The target is a T9SS type A sorting domain-containing protein from Salegentibacter sp. BLCTC, possibly a single domain of it: KSSLNVSLAPNPVNSGGTMELLTDFPEEELETMHLSIHNLNGGLIQQMKSNSKSTNITLPYNLEIGVYILKIETKSIYKSLKFIVK

The starting binder was a 119-residue nanobody, numbered here sequentially rather than by an antibody scheme: QVQLVESGGGLVQPGGSLRLSCAASGSLSSFWIMGWYRQAPGEQRESVASMFSLGTIDYADSVKGRFTISRDNAKNTVALQMNSLKPEDTAVYYCHAGRFEGEDGRPYWGQGTQVTVSS

Predicted starting complex, target first:
Amino acid sequence: KSSLNVSLAPNPVNSGGTMELLTDFPEEELETMHLSIHNLNGGLIQQMKSNSKSTNITLPYNLEIGVYILKIETKSIYKSLKFIVK
Amino acid sequence: QVQLVESGGGLVQPGGSLRLSCAASGSLSSFWIMGWYRQAPGEQRESVASMFSLGTIDYADSVKGRFTISRDNAKNTVALQMNSLKPEDTAVYYCHAGRFEGEDGRPYWGQGTQVTVSS
């Protein structure tokens, strides 16, 4: 299958800030799209569902500065992206 | 490489039950998703039940309340308990898994096991 595109902005992002996730995933994959944010130790920070090619993700307040991982999971697609909280 | 092997298919009367099992050649922790699809002759393969790595379970509307997916991490198996079977459940059932491969994932499929619901 062709490579699928994702983007996440802004990066870096402030604690409590909002990022936009954009995907070009097929509509059938969007029906079951699960998103989760983890710290580098694997700890779960936040999770949510989305059914859209564009998803706003608002971070919790008071996150520590550092690198985090956004995981994107559908029935057929897995992607992970690193982002920085400043 | 990952191999997925299904078992438990067969012929059953309407209203009966079957339990399908899928043995994976590697640790289940390697997968972001495991589940079952089915395909009847002349139809597209459809998702039946899926279990995501964080524990979320998704069922097709046509099987909710009748089918239950479960897993046994020690045995590296995923099972599908199918109760109250109907003729329209007749299909080849495929084990499916999506394996983490770095920042991306890769799908794997079993060879399928036939389930026939007929009087």

The site centred on target residues E73 to S80, a stretch running from one strand through a loop into the next, together with H34 on another strand. Binder W32, in CDR1, lay against target E73, S76, I77 and Y78 and hydrogen-bonded to the backbone of T74. Binder I33, S47 and F52 gathered around target K75. CDR3 made backbone hydrogen bonds to target Y78 and S80 and a salt bridge to K79.

All structures and binding outcomes here were computed, not measured. Each candidate was compared with the template, meaning the best design up to that point, and every substitution was in the binder.

According to the prediction, F100D made the binder worse at holding the target. F100, in CDR3, had rested against target Y78, and the candidate could not be placed reliably. A short, charged side chain was probably a poor partner for that aromatic ring.

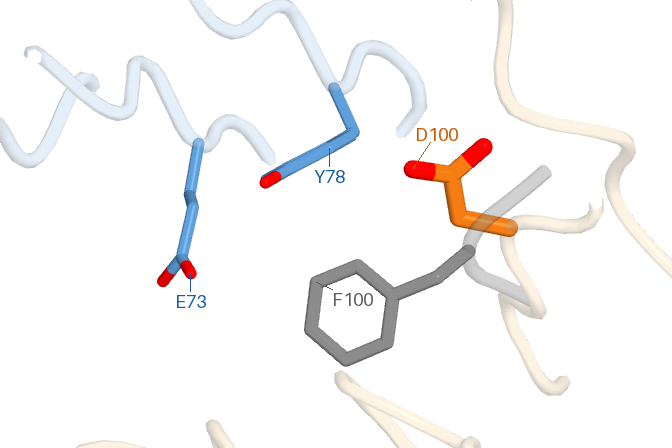
F100D overlaid on the template's pose near target E73 and Y78, with the old side chain gray, the new one orange and target residues blue. Each close-up shows one of several predicted models, with close polar atoms joined by dashes; the discussion ignores those that don't recur across predictions.

The computed outcome of F52L with D58N, both in CDR2, was a large loss of engagement. F52 had covered target H34, E73, T74 and K75, whereas D58 only grazed T32 and K75. No dependable pose emerged. Losing the broad ring seemed the likelier cause, but the two substitutions were not separated.

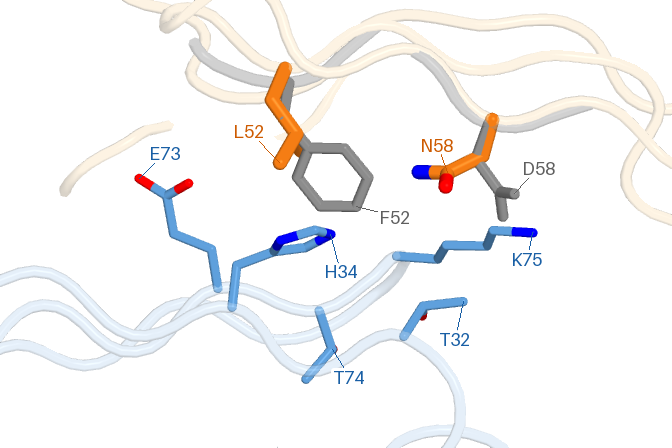
F52L and D58N overlaid on the template's pose beside target T32, H34, E73, T74 and K75.

The L54T candidate was predicted to bind much less strongly. L54, in CDR2, had only brushed target S36, H38 and Q47, yet with threonine there the binder's placement became uncertain. Such light contacts did not explain so large an effect.

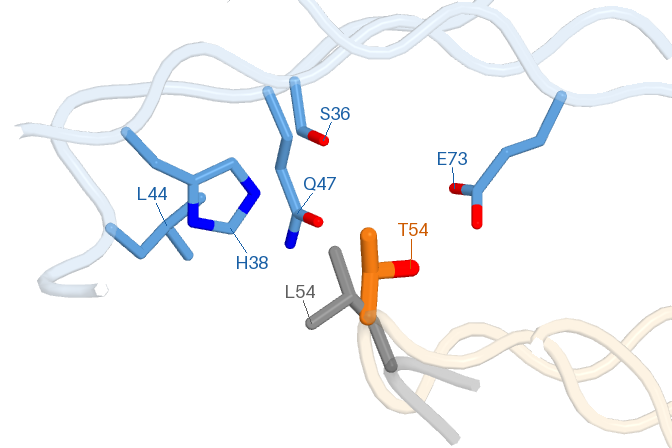
L54T with target S36, H38, L44, Q47 and E73.

When the binder took on D58E and P107Q, its modelled engagement was enhanced. Glutamate, one carbon longer than aspartate, reached target H34 and formed a hydrogen bond. In CDR3, where proline had made no steady contact, Q107 settled against target S76. Either contact could have helped, and both substitutions entered the template.

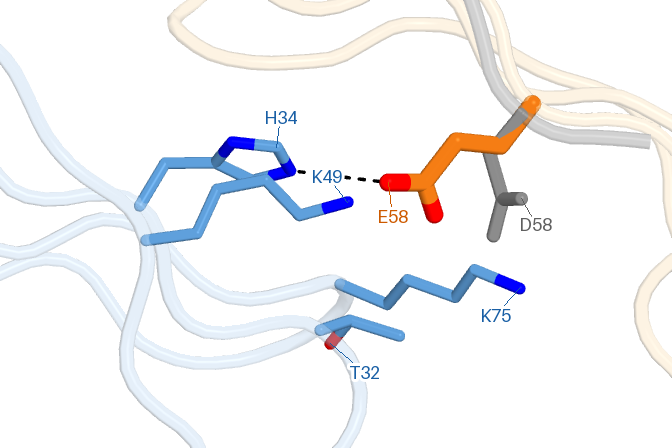
D58E with target T32, H34, K49 and K75.

With W32Y and T56W, the binder was expected to grip the target less well. Y32 lost the tryptophan's contact with target S76 but added a hydrogen bond to the backbone of I77. W56 kept target H34 and also reached Q47, and binder Q107 gained a hydrogen bond to the backbone of target S76. However, binder F52 came away from target K75, and binder S53 lost its hydrogen bond to target E73. These central losses may have outweighed the gains.

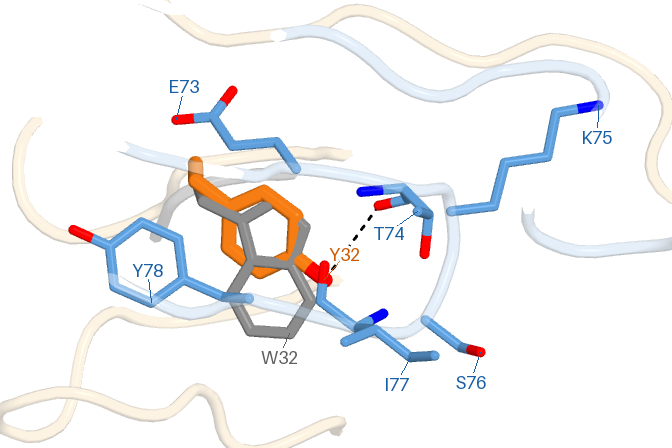
W32Y beside target residues E73 through Y78.

Introducing T56Q alone gave an improvement in predicted binding. Glutamine lay against target H34 as threonine had, and the differences appeared elsewhere in CDR2. Binder S53 gained a backbone hydrogen bond to target E73, and binder L54 now nestled against target L44 and Q47. The substitution may have helped by seating the whole loop better, and it joined the template.

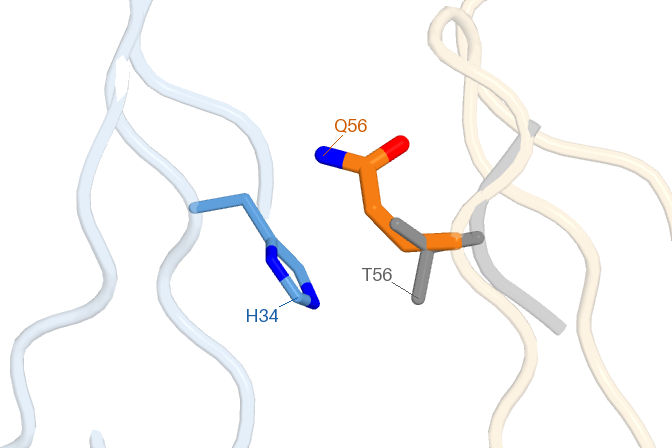
T56Q beside target H34.

By the prediction, F52Y left the binder far worse at holding the target. The phenylalanine had fitted against target H34 and E73 to K75, but the tyrosine candidate had no trustworthy pose. Tyrosine adds only a hydroxyl, which suggested that this spot accommodated extra bulk or polarity poorly.

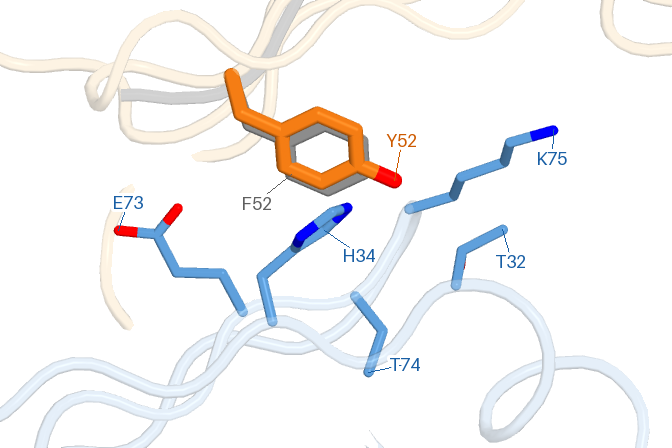
F52Y overlaid on the template's pose among target T32, H34, E73, T74 and K75.

For E58D with D104E, the computed outcome was better engagement. In the current template, E58 had formed a salt bridge with target K49. The restored aspartate instead lay against target T32 and K75 and paired with the charge of K75. At position 104, the longer acid kept the salt bridge to target K79, perhaps at a more comfortable reach. This candidate alone could not divide the credit, and both substitutions were carried forward.

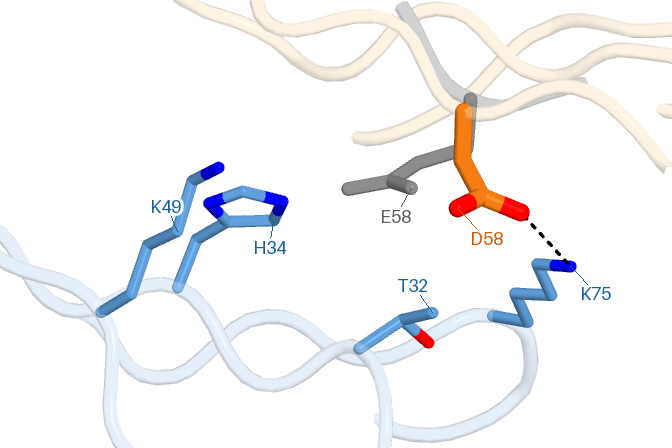
E58D with target T32, H34, K49 and K75.

The E104L candidate probably bound far less strongly, as modelled. Leucine still touched target K79 but could not form a salt bridge, and binder S53 also lost its backbone hydrogen bond to target E73. Nonpolar contact with the lysine was apparently no substitute for an opposite charge.

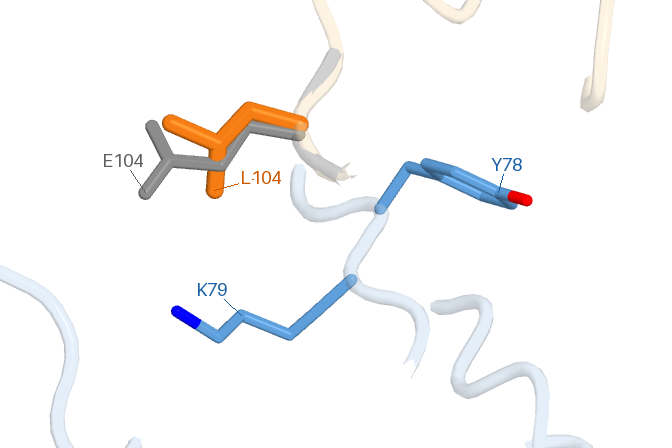
E104L with target Y78 and K79.

Once the binder took on W32H and E104D, its predicted engagement was severely impaired. W32 had spanned the target loop and E104 had paired with target K79, but the replacements could not be located with confidence. Aspartate at 104 had supported a bound pose earlier, so suspicion fell on the smaller, more polar histidine, although it was not tested alone.

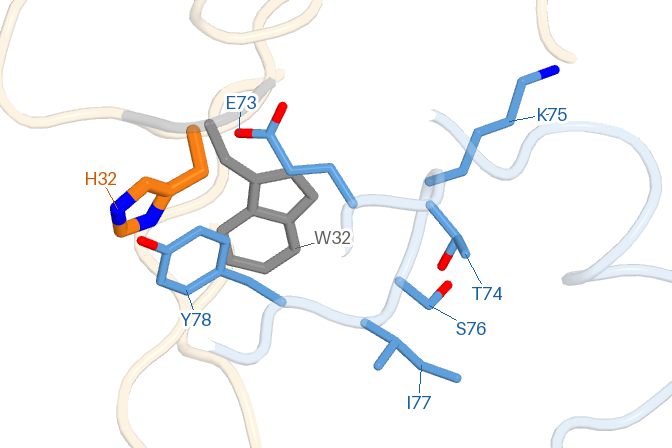
W32H beside target residues E73 through Y78.

With D58M and Q107M, the modelled grip was much worse. Methionine removed the charge that D58 had offered target K75 and the amide side chain that Q107 had laid against target S76. The complex was too uncertain to show new contacts. Nonpolar side chains may have suited these polar partners badly, at either position or both.

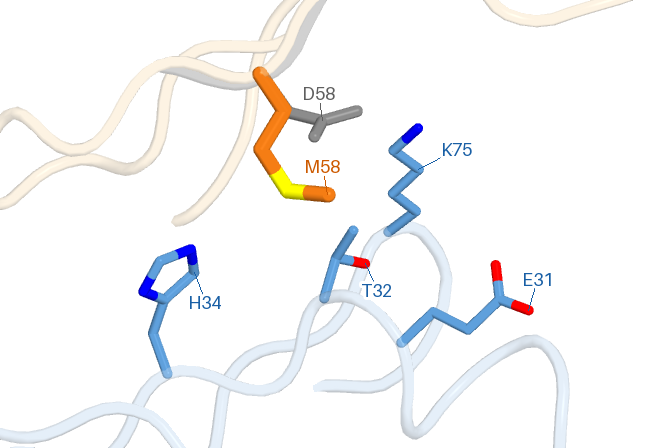
D58M overlaid on the template's pose near target E31, T32, H34 and K75.

Introducing H96F and E104D brought a steep decline in predicted binding. H96, in CDR3, had made only glancing contact with target K75, while E104 had bridged to K79. No reliable pose remained. Phenylalanine might have disturbed the base of CDR3, but the shorter acid could also have contributed.

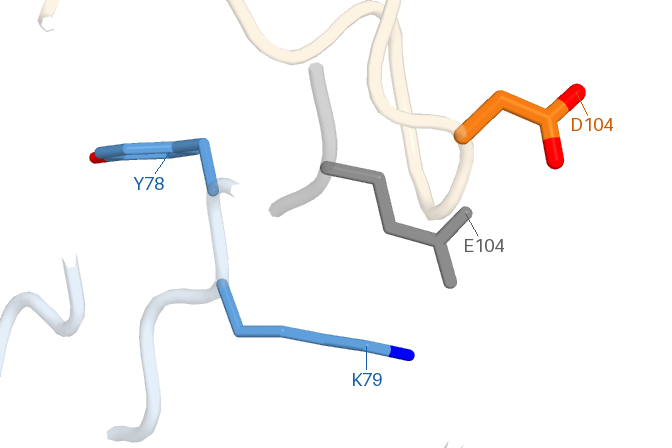
E104D overlaid on the template's pose near target Y78 and K79.

According to the prediction, D58E with F100T made the binder no better or worse at holding the target. E58 exchanged contacts with target T32 and K75 for a hydrogen bond to H34 and a salt bridge to K49. T100 still leaned on target Y78. A ring therefore seemed dispensable at 100, and the earlier loss with aspartate more likely reflected its charge. The template stayed unchanged.

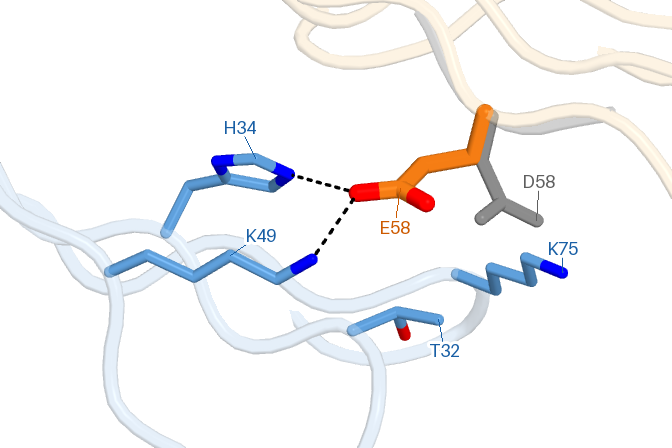
D58E among target T32, H34, K49 and K75.

The computed result of F52I with H96Q was a large loss of engagement. The template's broad F52 contact and the faint touch of H96 on target K75 gave way to an unresolved pose. Branched isoleucine may have been unable to replace a flat ring, in keeping with the leucine candidate, though H96Q could have shared the blame.

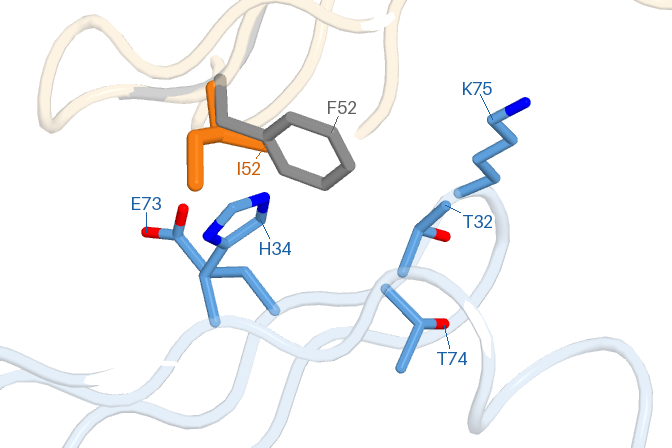
F52I overlaid on the template's pose beside target T32, H34, E73, T74 and K75.

The candidate carrying only D58E was predicted to bind about as strongly as the template, which was retained. E58 kept contact with target T32, hydrogen-bonded to H34 and took K49 as its salt-bridge partner in place of K75. This apparently even trade pointed to D104E as the source of the earlier gain from E58D with D104E.

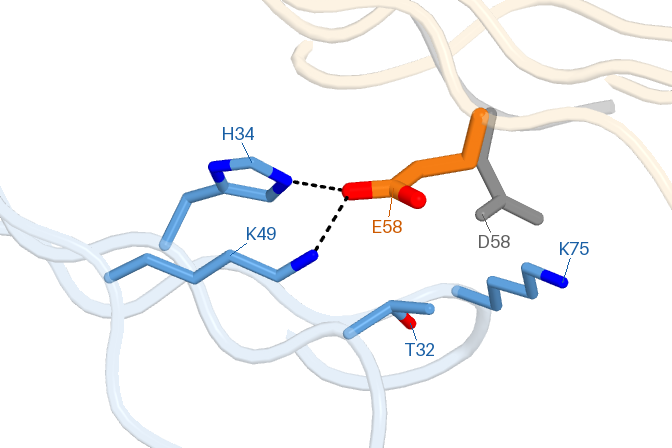
D58E beside target T32, H34, K49 and K75.

When the binder took on F52Y and L54M, its expected engagement was greatly impaired. Y52 hydrogen-bonded to the backbone of target T32 and K75 but no longer packed against K75. M54 kept target L44 and traded Q47 for H38. Meanwhile, binder S53 lost its hydrogen bonds to target E73, and binder D58 lost its salt bridge to K75. Satisfying the new hydroxyl may have shifted CDR2, consistent with the result for F52Y alone.

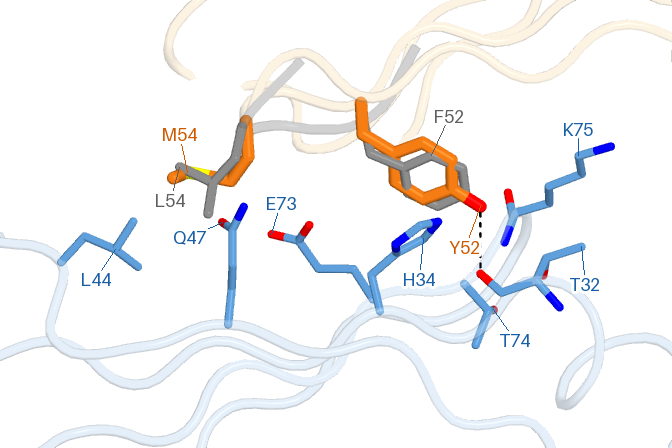
F52Y and L54M with target T32, H34, L44, Q47, E73, T74 and K75.

The best design overall was the template produced by E58D with D104E. It differed from the start by T56Q, D104E and P107Q, and was predicted to bind far better, with a confidently modelled interface: QVQLVESGGGLVQPGGSLRLSCAASGSLSSFWIMGWYRQAPGEQRESVASMFSLGQIDYADSVKGRFTISRDNAKNTVALQMNSLKPEDTAVYYCHAGRFEGEEGRQYWGQGTQVTVSS

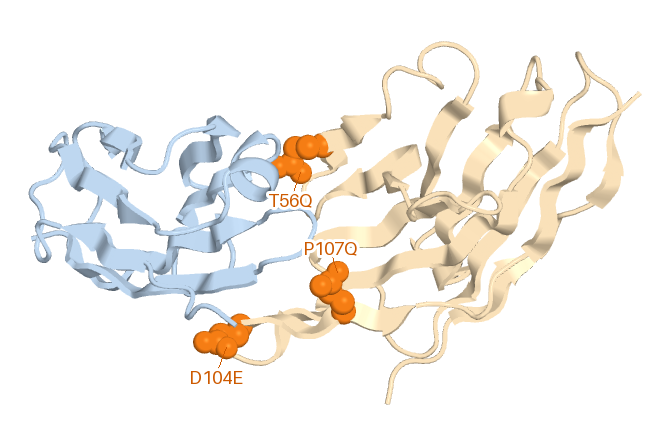
The whole final complex, with the target pale blue, the binder pale orange and the side chains that differ from the start as orange spheres.

Taken together, the predictions favored an aromatic core, with binder W32 across the target loop and binder F52 against target H34 and E73 to K75. In CDR2 they favored S53 hydrogen-bonded to target E73, leucine at 54 against target L44 and Q47, and glutamine at 56 beside target H34. They also favored acids facing the target's lysines: either aspartate or glutamate at 58, and preferably glutamate at 104 for K79. Glutamine at 107 lay against target S76, although its benefit was never isolated, and position 100 accepted phenylalanine or threonine against target Y78.

The predictions disfavored aspartate at 100, threonine at 54, leucine in place of the acid at 104, and even one added hydroxyl at 52. Every candidate that replaced W32 or H96 also fared worse, though always alongside another substitution. New contacts tended not to pay when they came at the expense of the hold that CDR2 had on target E73 and K75.